An antibody Fv against a PIG-L deacetylase family protein: reading the interface one substitution at a time

What must an antibody offer to a surface that is greasy in one place and charged in another? That is the problem posed by this site on a PIG-L deacetylase family protein from Devosia sp. Root635. Small target residues such as Ala25, Gly21 and Gly22 lie near Leu76 and leave room for bulky partners. Close by stand charged ones: Glu70, Lys74, Asp77 and Asp80. Beyond them runs a strand, Ile81 to Phe83, whose backbone can also hydrogen-bond.

The target reads: MTKKTALIVSAHSADFVWRCGGAIALHAAKGYDVTVVCLSYGERGESAKLWKKEGMTLDVVKTERRKEAENAAKALDVHDIQFFDLGDYPLEMTREAKDRLVDVMRAVQPAFMMTHSKYDPYNTDHMYVSQWTLECRAIAQAW

The binder is an antibody Fv, with a heavy chain (HC) and a light chain (LC). The first parent reads: VH: EVQLVQSGAEVKKPGASVKVSCKASGFNLETFFVHWVRQRPGQGLEWIGWIYPRQRSTMFDPKFQGKARITVDASISTAYLELSRLRSDDTAVYYCSRGTGPYWGQGTLVTVSS VL: AVVMTQTPLSLPVTLGQPASISCKSSQSLLLGGLFDALNWFQQRPGQSPKRLIYLASIRISGVPDRFSGSGSGTDFTLKISRVEAEDLGVYYCWQSLGTPDTFGQGTKLEIK

Modelled complex:
């Protein structure tokens, strides 16, 4: 039986809930293995409320964002969630990170993928992630 | 077929520790959240915590923090719940679950009595 | 911690008739403002729990269509349109938004 699989590539750890949560939930309920790759924690651009709390360091903010994303993945029945920790504003897609994403794509063999629109005037990281995801998909498919 | 098979019943004295196992078959345990839940006699369900083995992340109900430990040995596809400093009110059936999902272990009765 | 309150705690029913179970949470269960992190479970006597409903309203594959979930935020309902003998047991709601996760007290569904 062919495995039902999906891959979500998210620039920041919260993005997959807002963009894809409905699709994730429906496919998980139908037995799909949904994998989410978060390229960053959103530790600078999406964590303003956390930074207002006392005792916050970068490592603490990343840990709290990771816990939030893990809990959301649990609630949405995500099969696997991975964190690449590539930085936030700027998000830096190194050659090693691209190779890692290609490896995930080859291992998952997704029936479909979701990521950010390539046209996002409010967040340049989203546009770069869209482009990089398409590049990595092409490399994985050349196989 | 996906299965979670737990270790057998245990009888312990107050102050002892117990380690309950949950062996997964039909899937790779490393990519799934594993929850531990207990049910004391005649009572409802109580959540203990979860582990996400890929990141070795855990989360616990505060009343179990420092009392419960959740681990995974991926090489044998087995999750563990360890409870320390057992008291008589820890007597319960202990369940493992894959995610909040349709797959649960059969339960392990742990009895704590003098 | 999020307190989950189920009513009724005991629900005697006649086979073939509808049943309705309420679960209320002390806090909103909306994840990201979009999805209610509320699950419904059935536990038959002597068995492990079985998930019926996911995210308040999504029926798990293989669960009969006589089961439905509804509600949002803090108020949730599980309905059985026509109770069958195999439906007897205890039903729990489980919230998975707040840490710690918490369950309702359970509702025992039994033949009257």
């Amino acid at each position: 039986m062919t495995k039902k699989t999906a891959l979500i590539v998210s620039a920041h750890s919260a993005d997959f809930v807002w963009r894809c949560g409905g699709a994730i939930a429906l496919h998980a309920a139908k037995g799909y293995d949904v994998t989410v790759v978060c390229l960053s924690y959103g530790e600078r651009g999406e964590s303003a409320k956390l930074w207002k709390k006392e005792g916050m360091t970068l490592d603490v903010v990343k840990t709290e964002r990771r816990k939030e994303a893990e809990n959301a993945a649990k609630a949405l029945d995500v099969h696997d969630i991975q964190f690449f920790d590539l930085g936030d504003y700027p998000l830096e897609m190194t050659r090693e990170a691209k190779d890692r994403l290609v490896d995930v794509m080859r291992a998952v063999q997704p029936a479909f993928m979701m990521t950010h629109s390539k046209y996002d005037p409010y967040n340049t990281d989203h546009m770069y992630v869209s482009q990089w995801t398409l590049e990595c998909r092409a490399i994985a498919q050349a196989w | 077929e996906v299965q979670l098979v737990q270790s057998g019943a245990e009888v312990k004295k107050p102050g002892a520790s117990v380690k309950v196992s949950c062996k997964a078959s039909g899937f790779n345990l490393e990519t799934f959240f594993v929850h531990w839940v207990r049910q004391r006699p005649g009572q409802g369900l109580e959540w203990i915590g979860w582990i996400y083995p890929r990141q070795r992340s855990t989360m616990f109900d505060p009343k179990f923090q420092g009392k419960a430990r959740i681990t995974v040995d991926a090489s044998i596809s087995t999750a563990y719940l360890e409870l320390s400093r057992l008291r008589s009110d820890d007597t319960a059936v202990y369940y493992c679950s894959r995610g909040t999902g349709p797959y649960w272990g059969q339960g392990t009765l742990v009895t704590v009595s003098s | 911690a999020v307190v989950m309150t189920q009513t009724p705690l005991s629900l005697p029913v006649t086979l073939g008739q509808p049943a309705s179970i309420s679960c209320k949470s002390s806090q909103s269960l909306l994840l990201g403002g979009l999805f209610d992190a509320l699950n419904w479970f059935q536990q038959r006597p002597g068995q492990s729990p079985k998930r019926l409903i996911y995210l308040a309203s999504i029926r798990i594959s293989g669960v009969p269509d006589r089961f439905s979930g509804s509600g949002s935020g803090t108020d949730f309902t599980l309905k059985i349109s026509r109770v069958e003998a195999e439906d007897l047991g205890v039903y729990y709601c489980w919230q998975s938004l707040g840490t710690p996760d918490t369950f309702g007290q359970g509702t025992k569904l039994e033949i009257k």

Residues are numbered sequentially along each chain as shown, not by an antibody scheme. Structures and outcomes alike are computed, not measured: the binding calls rest on how predicted interfaces score. "The parent" always means the best design so far.

In this first parent, HC Arg54 forms a salt bridge with target Asp80, and HC Tyr52 hydrogen-bonds to Asp80 and to the backbone of Ile81. On the other side, LC Phe35 and LC Tyr54 cover the small helix residues and Leu76, while LC Asp101 pairs with target Lys74.

How should a design with HC p.Arg54Tyr + LC p.Leu31Met be ranked against the parent in binding the target? Far below it, by prediction, so the parent stays. HC Arg54, in the second CDR loop, packs on target Asp80 and Gln82 as well as holding its salt bridge. LC Leu31, in the first CDR loop, packs on Ala72 and Leu76. The new model is too uncertain for its contacts to be read. Tyrosine carries no positive charge to answer Asp80, which may explain some of the loss, but the pair cannot be separated here.

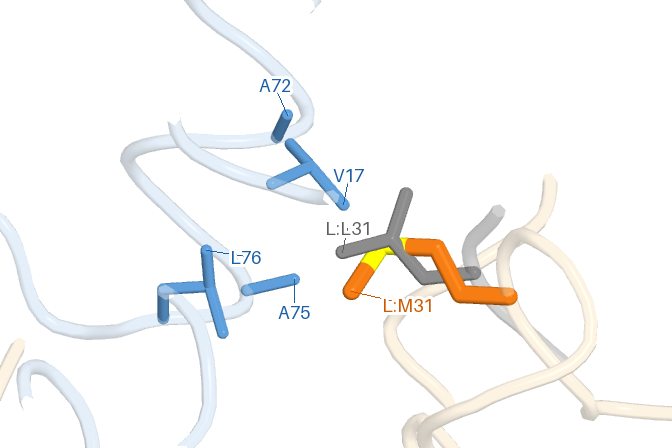
LC p.Leu31Met beside target residues Val17, Ala72, Ala75 and Leu76, with the old side chain in gray, the new one in orange and the target in blue. These views use one predicted model apiece and draw its polar contacts as dashes; a bond that most other predictions lack is treated as absent in the text.

Now judge HC p.Tyr52Met + HC p.Ser57Lys: does binding to the target drop? No, it is predicted to hold about steady, and the parent is kept. Both residues belong to the second CDR loop. Tyr52 gives up its hydrogen bonds to target Asp80 and the Ile81 backbone, and as methionine it packs on Glu70 instead. Ser57 hydrogen-bonds to Glu70; Lys57 makes a salt bridge with it. The new charge pairing perhaps offsets what position 52 loses.

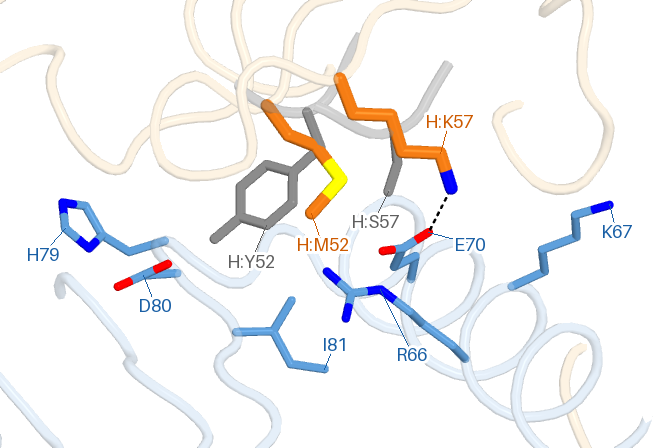
HC p.Tyr52Met and HC p.Ser57Lys near target residues Glu70, Asp80 and Ile81.

If HC p.Arg54Tyr + LC p.Asp101Met were made, would you call the result a stronger or a weaker binder? Much weaker, the model predicts, and the parent stands. Each substitution removes a charge that has an opposite partner on the target: HC Arg54 faces Asp80, and LC Asp101, in the third CDR loop, faces Lys74. Neither tyrosine nor methionine can form a salt bridge, a likely reason for the fall. The new complex is not placed reliably enough to show what replaces them, or which loss matters more.

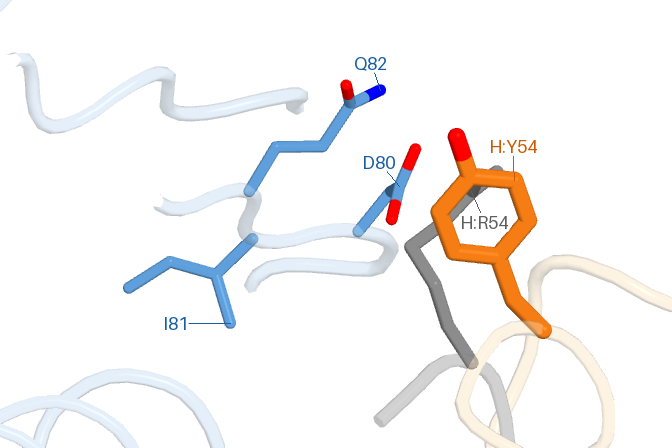
HC p.Arg54Tyr near target residues Asp80, Ile81 and Gln82.

Where does HC p.Ser57Gly + LC p.Gly32Ser rank against the parent? About level, by prediction, so nothing is carried forward. Gly57 has no side chain to hydrogen-bond with target Glu70, and that contact goes. LC Ser32, in the first CDR loop, only grazes Val17 and Trp18, much as glycine touched Trp18. Elsewhere HC Tyr52 loses its hydrogen bonds to Asp80 and the Ile81 backbone, and HC His35 no longer packs on Lys74. These losses would suggest a weaker design, and the contacts do not explain why the ranking holds.

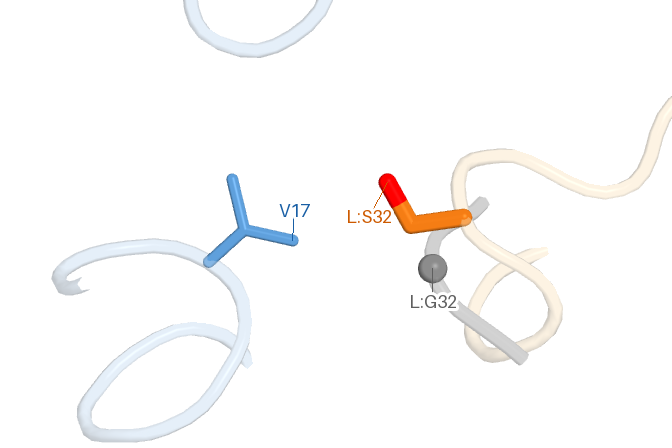
LC p.Gly32Ser near target residue Val17.

Take HC p.Gln55Tyr + LC p.Thr99Pro. Does predicted binding drop? No, it climbs, and this design becomes the new parent. HC Gln55, in the second CDR loop, hydrogen-bonds to the backbone of target Ile81 and packs on Phe83. Tyr55 packs on both Gln82 and Phe83 and hydrogen-bonds to the Phe83 backbone. An aromatic ring beside Phe83 is a plausible source of the gain. LC Thr99, in the third CDR loop, has no steady contact, and Pro99 does little more than brush Asn71. The credit still belongs to the pair, since neither substitution is tested alone.

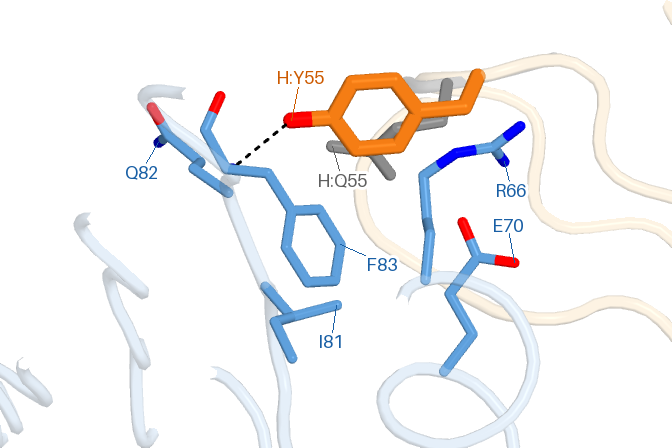
HC p.Gln55Tyr near target residues Ile81, Gln82 and Phe83.

Would HC p.Phe32Asp + LC p.Ser96Val give a stronger or a weaker binder? Stronger, by prediction, and it replaces the parent. HC Phe32, in the first CDR loop, only packs on target His79. Asp32 still packs there and adds hydrogen bonds to it, one of them between backbones. LC Val96, in the third CDR loop, keeps the backbone hydrogen bond to Lys74 that Ser96 made, and also packs on Ala75. HC Arg98 gains a salt bridge with target Asp33 and a hydrogen bond to His79. A polar group facing His79 and a greasy one facing Ala75 both seem to suit their surroundings, though their shares cannot be divided.

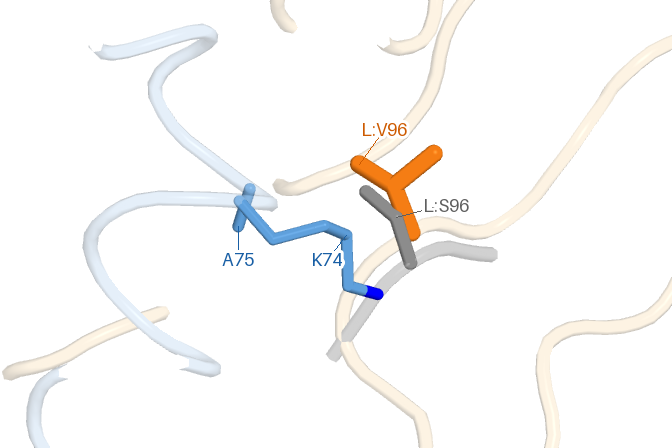
LC p.Ser96Val near target residues Lys74 and Ala75.

Against this new parent, how should HC p.Ser57Tyr + LC p.Val96Gln rank? Far below, the prediction says, and the parent remains. HC Ser57 is a small residue hydrogen-bonded to target Glu70, and tyrosine is much larger and uncharged. LC Val96 packs on Ala75, where glutamine would bring a polar group. Either mismatch could contribute, but the modelled complex is too unsettled to show new contacts at either position.

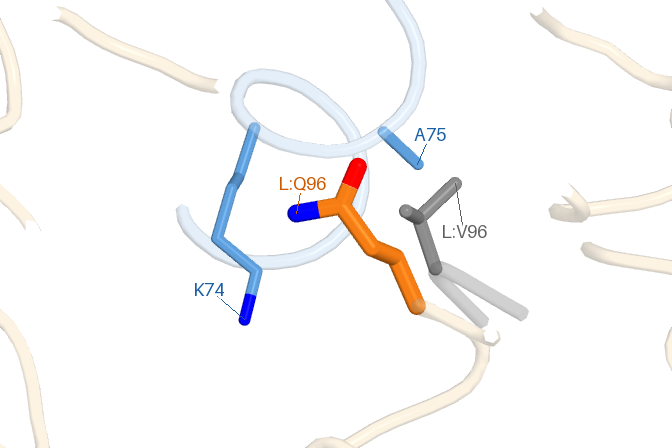
LC p.Val96Gln near target residues Lys74 and Ala75.

Does binding drop with HC p.Arg54Lys + LC p.Val96Ser? Yes, and by a large predicted margin, so the parent is retained. Lys54 keeps the positive charge and still packs on target Gln82, yet the salt bridge with Asp80 is gone. Ser96 keeps its backbone hydrogen bond to Lys74 but loses the packing on Ala75. HC Thr100 also loses its hydrogen bonds to Asp77. The missing salt bridge is a reasonable suspect, though not an isolated one.

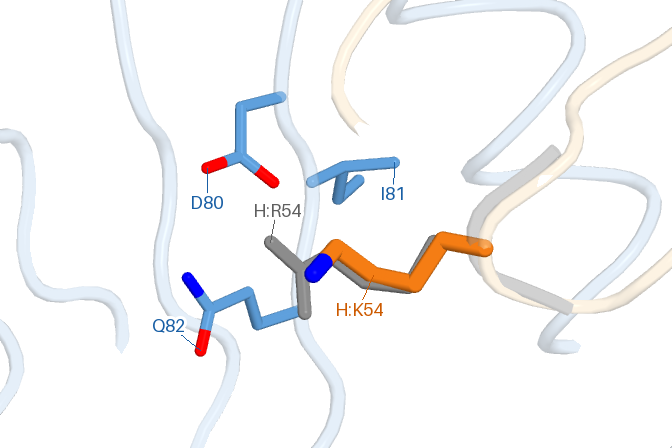
HC p.Arg54Lys near target residues Asp80, Ile81 and Gln82.

Would you call LC p.Leu97Ser + LC p.Asp101Glu stronger or weaker? Neither; it is predicted to be comparable, and the parent stays. Both sit in the third CDR loop. Glu101 keeps the negative charge, and with it the salt bridge to target Lys74, which probably helps the design hold its place. Leu97 makes only a marginal contact with Lys74, whereas Ser97 makes a backbone hydrogen bond to Asn71. Some packing by LC Leu31 on Leu76 and by LC Tyr54 on Ala28 is lost.

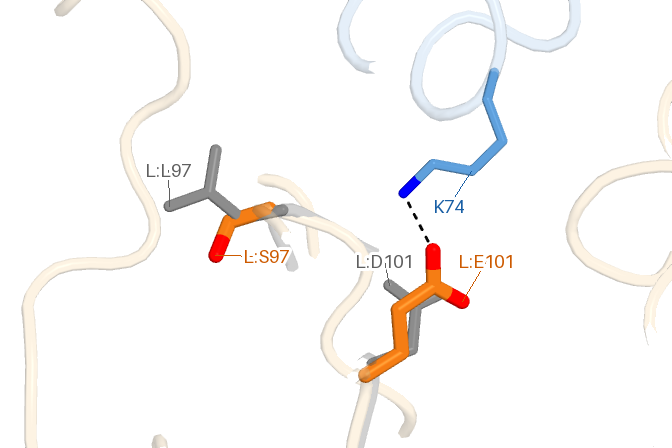
LC p.Leu97Ser and LC p.Asp101Glu near target residue Lys74.

How does HC p.Thr100Leu + LC p.Leu55Phe rank? Level with the parent, by prediction, and it is not adopted. HC Thr100, in the third CDR loop, hydrogen-bonds to target Asp77 through both its backbone and its side chain; Leu100 has no steady contact. LC Phe55, in the second CDR loop, packs on Ala25 and Leu76, which Leu55 merely skims. The larger greasy surface may compensate for the lost polar contacts.

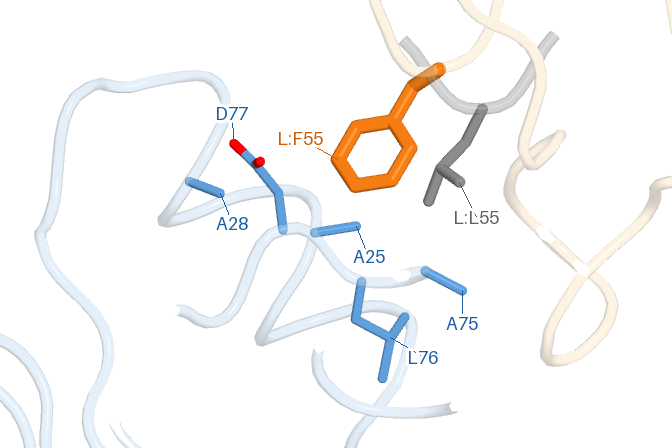
LC p.Leu55Phe near target residues Ala25, Ala75 and Leu76.

Does HC p.Gly26Lys + LC p.Ile58Thr lower binding? No, the prediction is about even, and the parent is unchanged. HC Gly26, in the first CDR loop, hardly meets target Lys3, and Lys26 finds no steady contact. LC Ile58, in the second CDR loop, lies lightly against Ala25 and Ala29; Thr58 keeps only a slight touch on Ala29. With so little contact at stake, a small effect is unsurprising.

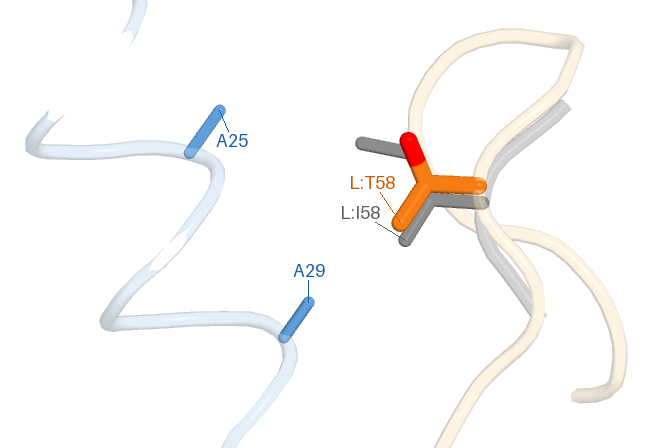
LC p.Ile58Thr near target residues Ala25 and Ala29.

And HC p.Phe27Tyr + LC p.Ser61Leu: stronger or weaker? Neither, by prediction; it matches the parent, which stays. HC residue 27, in the first CDR loop, has no steady target contact before or after. LC residue 61, in the second CDR loop, grazes Ala29 either way. Both appear to lie at the margin of the interface.

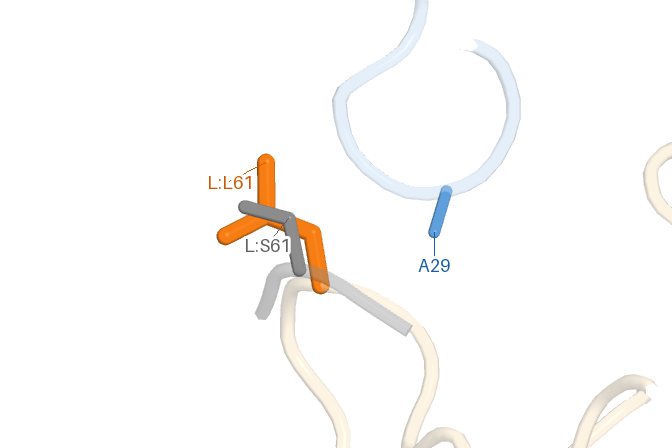
LC p.Ser61Leu near target residue Ala29.

Where would HC p.Ser57Leu + LC p.Ala37Lys stand? Far below the parent, the model predicts, so the parent holds. Leucine is greasy and cannot hydrogen-bond to target Glu70 through its side chain as Ser57 does. LC Ala37, in the first CDR loop, lies lightly against Ala75, and lysine there is long and charged. Either change might hurt, but the prediction gives no trustworthy view of the new contacts.

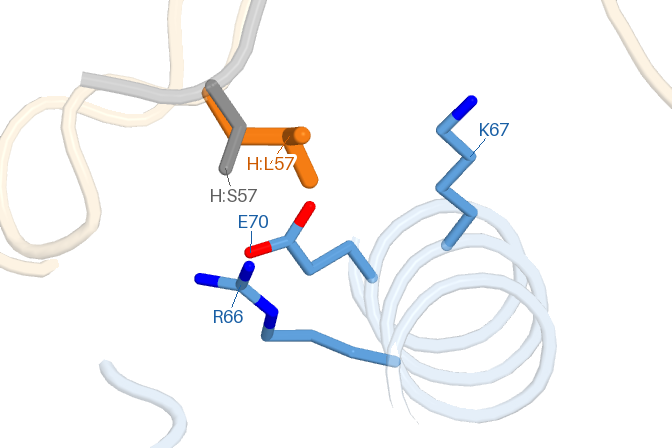
HC p.Ser57Leu, laid onto the earlier design's pose, near target residues Arg66, Lys67 and Glu70.

Does binding drop with LC p.Tyr54Leu + LC p.Val96Phe? Yes, steeply, by prediction, and the parent is kept. LC Tyr54, a framework residue, packs on target Ala25, Ala28, Ala29, Leu76 and Asp77 and hydrogen-bonds to the Leu76 backbone. Leu54 keeps only Ala25. Phe96 still packs on Ala75 but loses the backbone hydrogen bond to Lys74. Leucine has neither the ring nor the hydroxyl of tyrosine, which probably accounts for part of the fall.

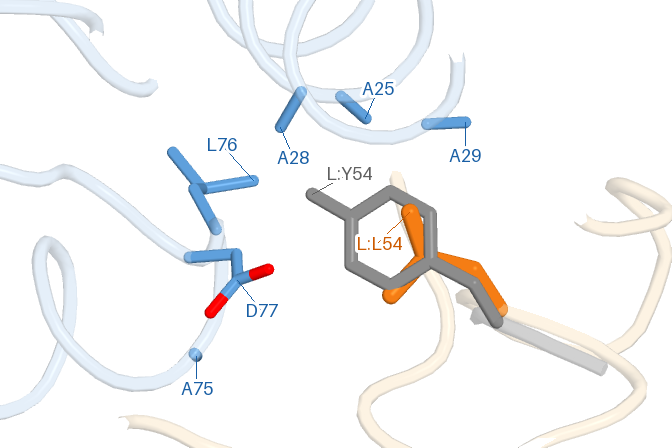
LC p.Tyr54Leu near target residues Ala25, Ala28, Ala29, Leu76 and Asp77.

The overall best is therefore the design carrying HC p.Phe32Asp + HC p.Gln55Tyr + LC p.Ser96Val + LC p.Thr99Pro. It is predicted to bind far better than the starting design, with moderate confidence in its modelled interface. It reads: VH: EVQLVQSGAEVKKPGASVKVSCKASGFNLETDFVHWVRQRPGQGLEWIGWIYPRYRSTMFDPKFQGKARITVDASISTAYLELSRLRSDDTAVYYCSRGTGPYWGQGTLVTVSS VL: AVVMTQTPLSLPVTLGQPASISCKSSQSLLLGGLFDALNWFQQRPGQSPKRLIYLASIRISGVPDRFSGSGSGTDFTLKISRVEAEDLGVYYCWQVLGPPDTFGQGTKLEIK

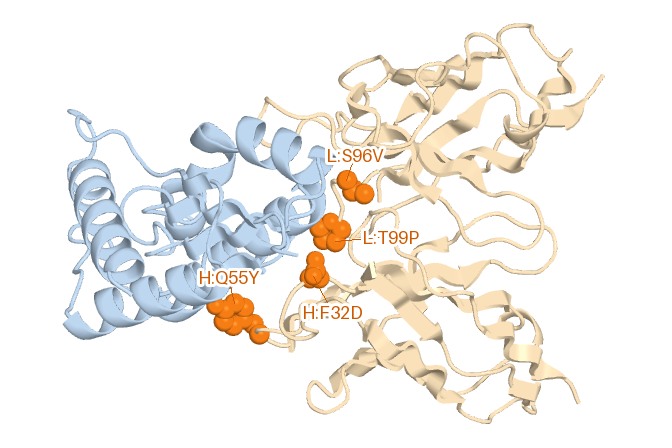
The whole final complex, with the target in pale blue, the binder in pale orange and the side chains that differ from the start as orange spheres.

So what does this target want from a binder? The predictions favor arginine at HC 54, facing target Asp80: tyrosine and lysine there appear only in designs that fall far, though always with a partner substitution. They favor an aromatic residue at HC 55, beside Gln82 and Phe83, and aspartate at HC 32, near His79, each supported by one winning pair. At HC 57, near Glu70, serine, glycine and lysine are all tolerated, while the large uncharged tyrosine and leucine occur in steep losses.

On the light chain, the predictions favor keeping Tyr54 over the alanines and Leu76, and an acidic residue at 101 for Lys74, where aspartate and glutamate rank alike. Valine at 96 suits Ala75 and belongs to a winning pair; glutamine, serine and phenylalanine there all come in losing pairs, so their own effects stay open. The things to avoid are giving up the charge pairings with Asp80 and Lys74, and stripping the ring from LC 54. Edge positions such as HC 27 and LC 61 offer little to gain or lose in the changes tried.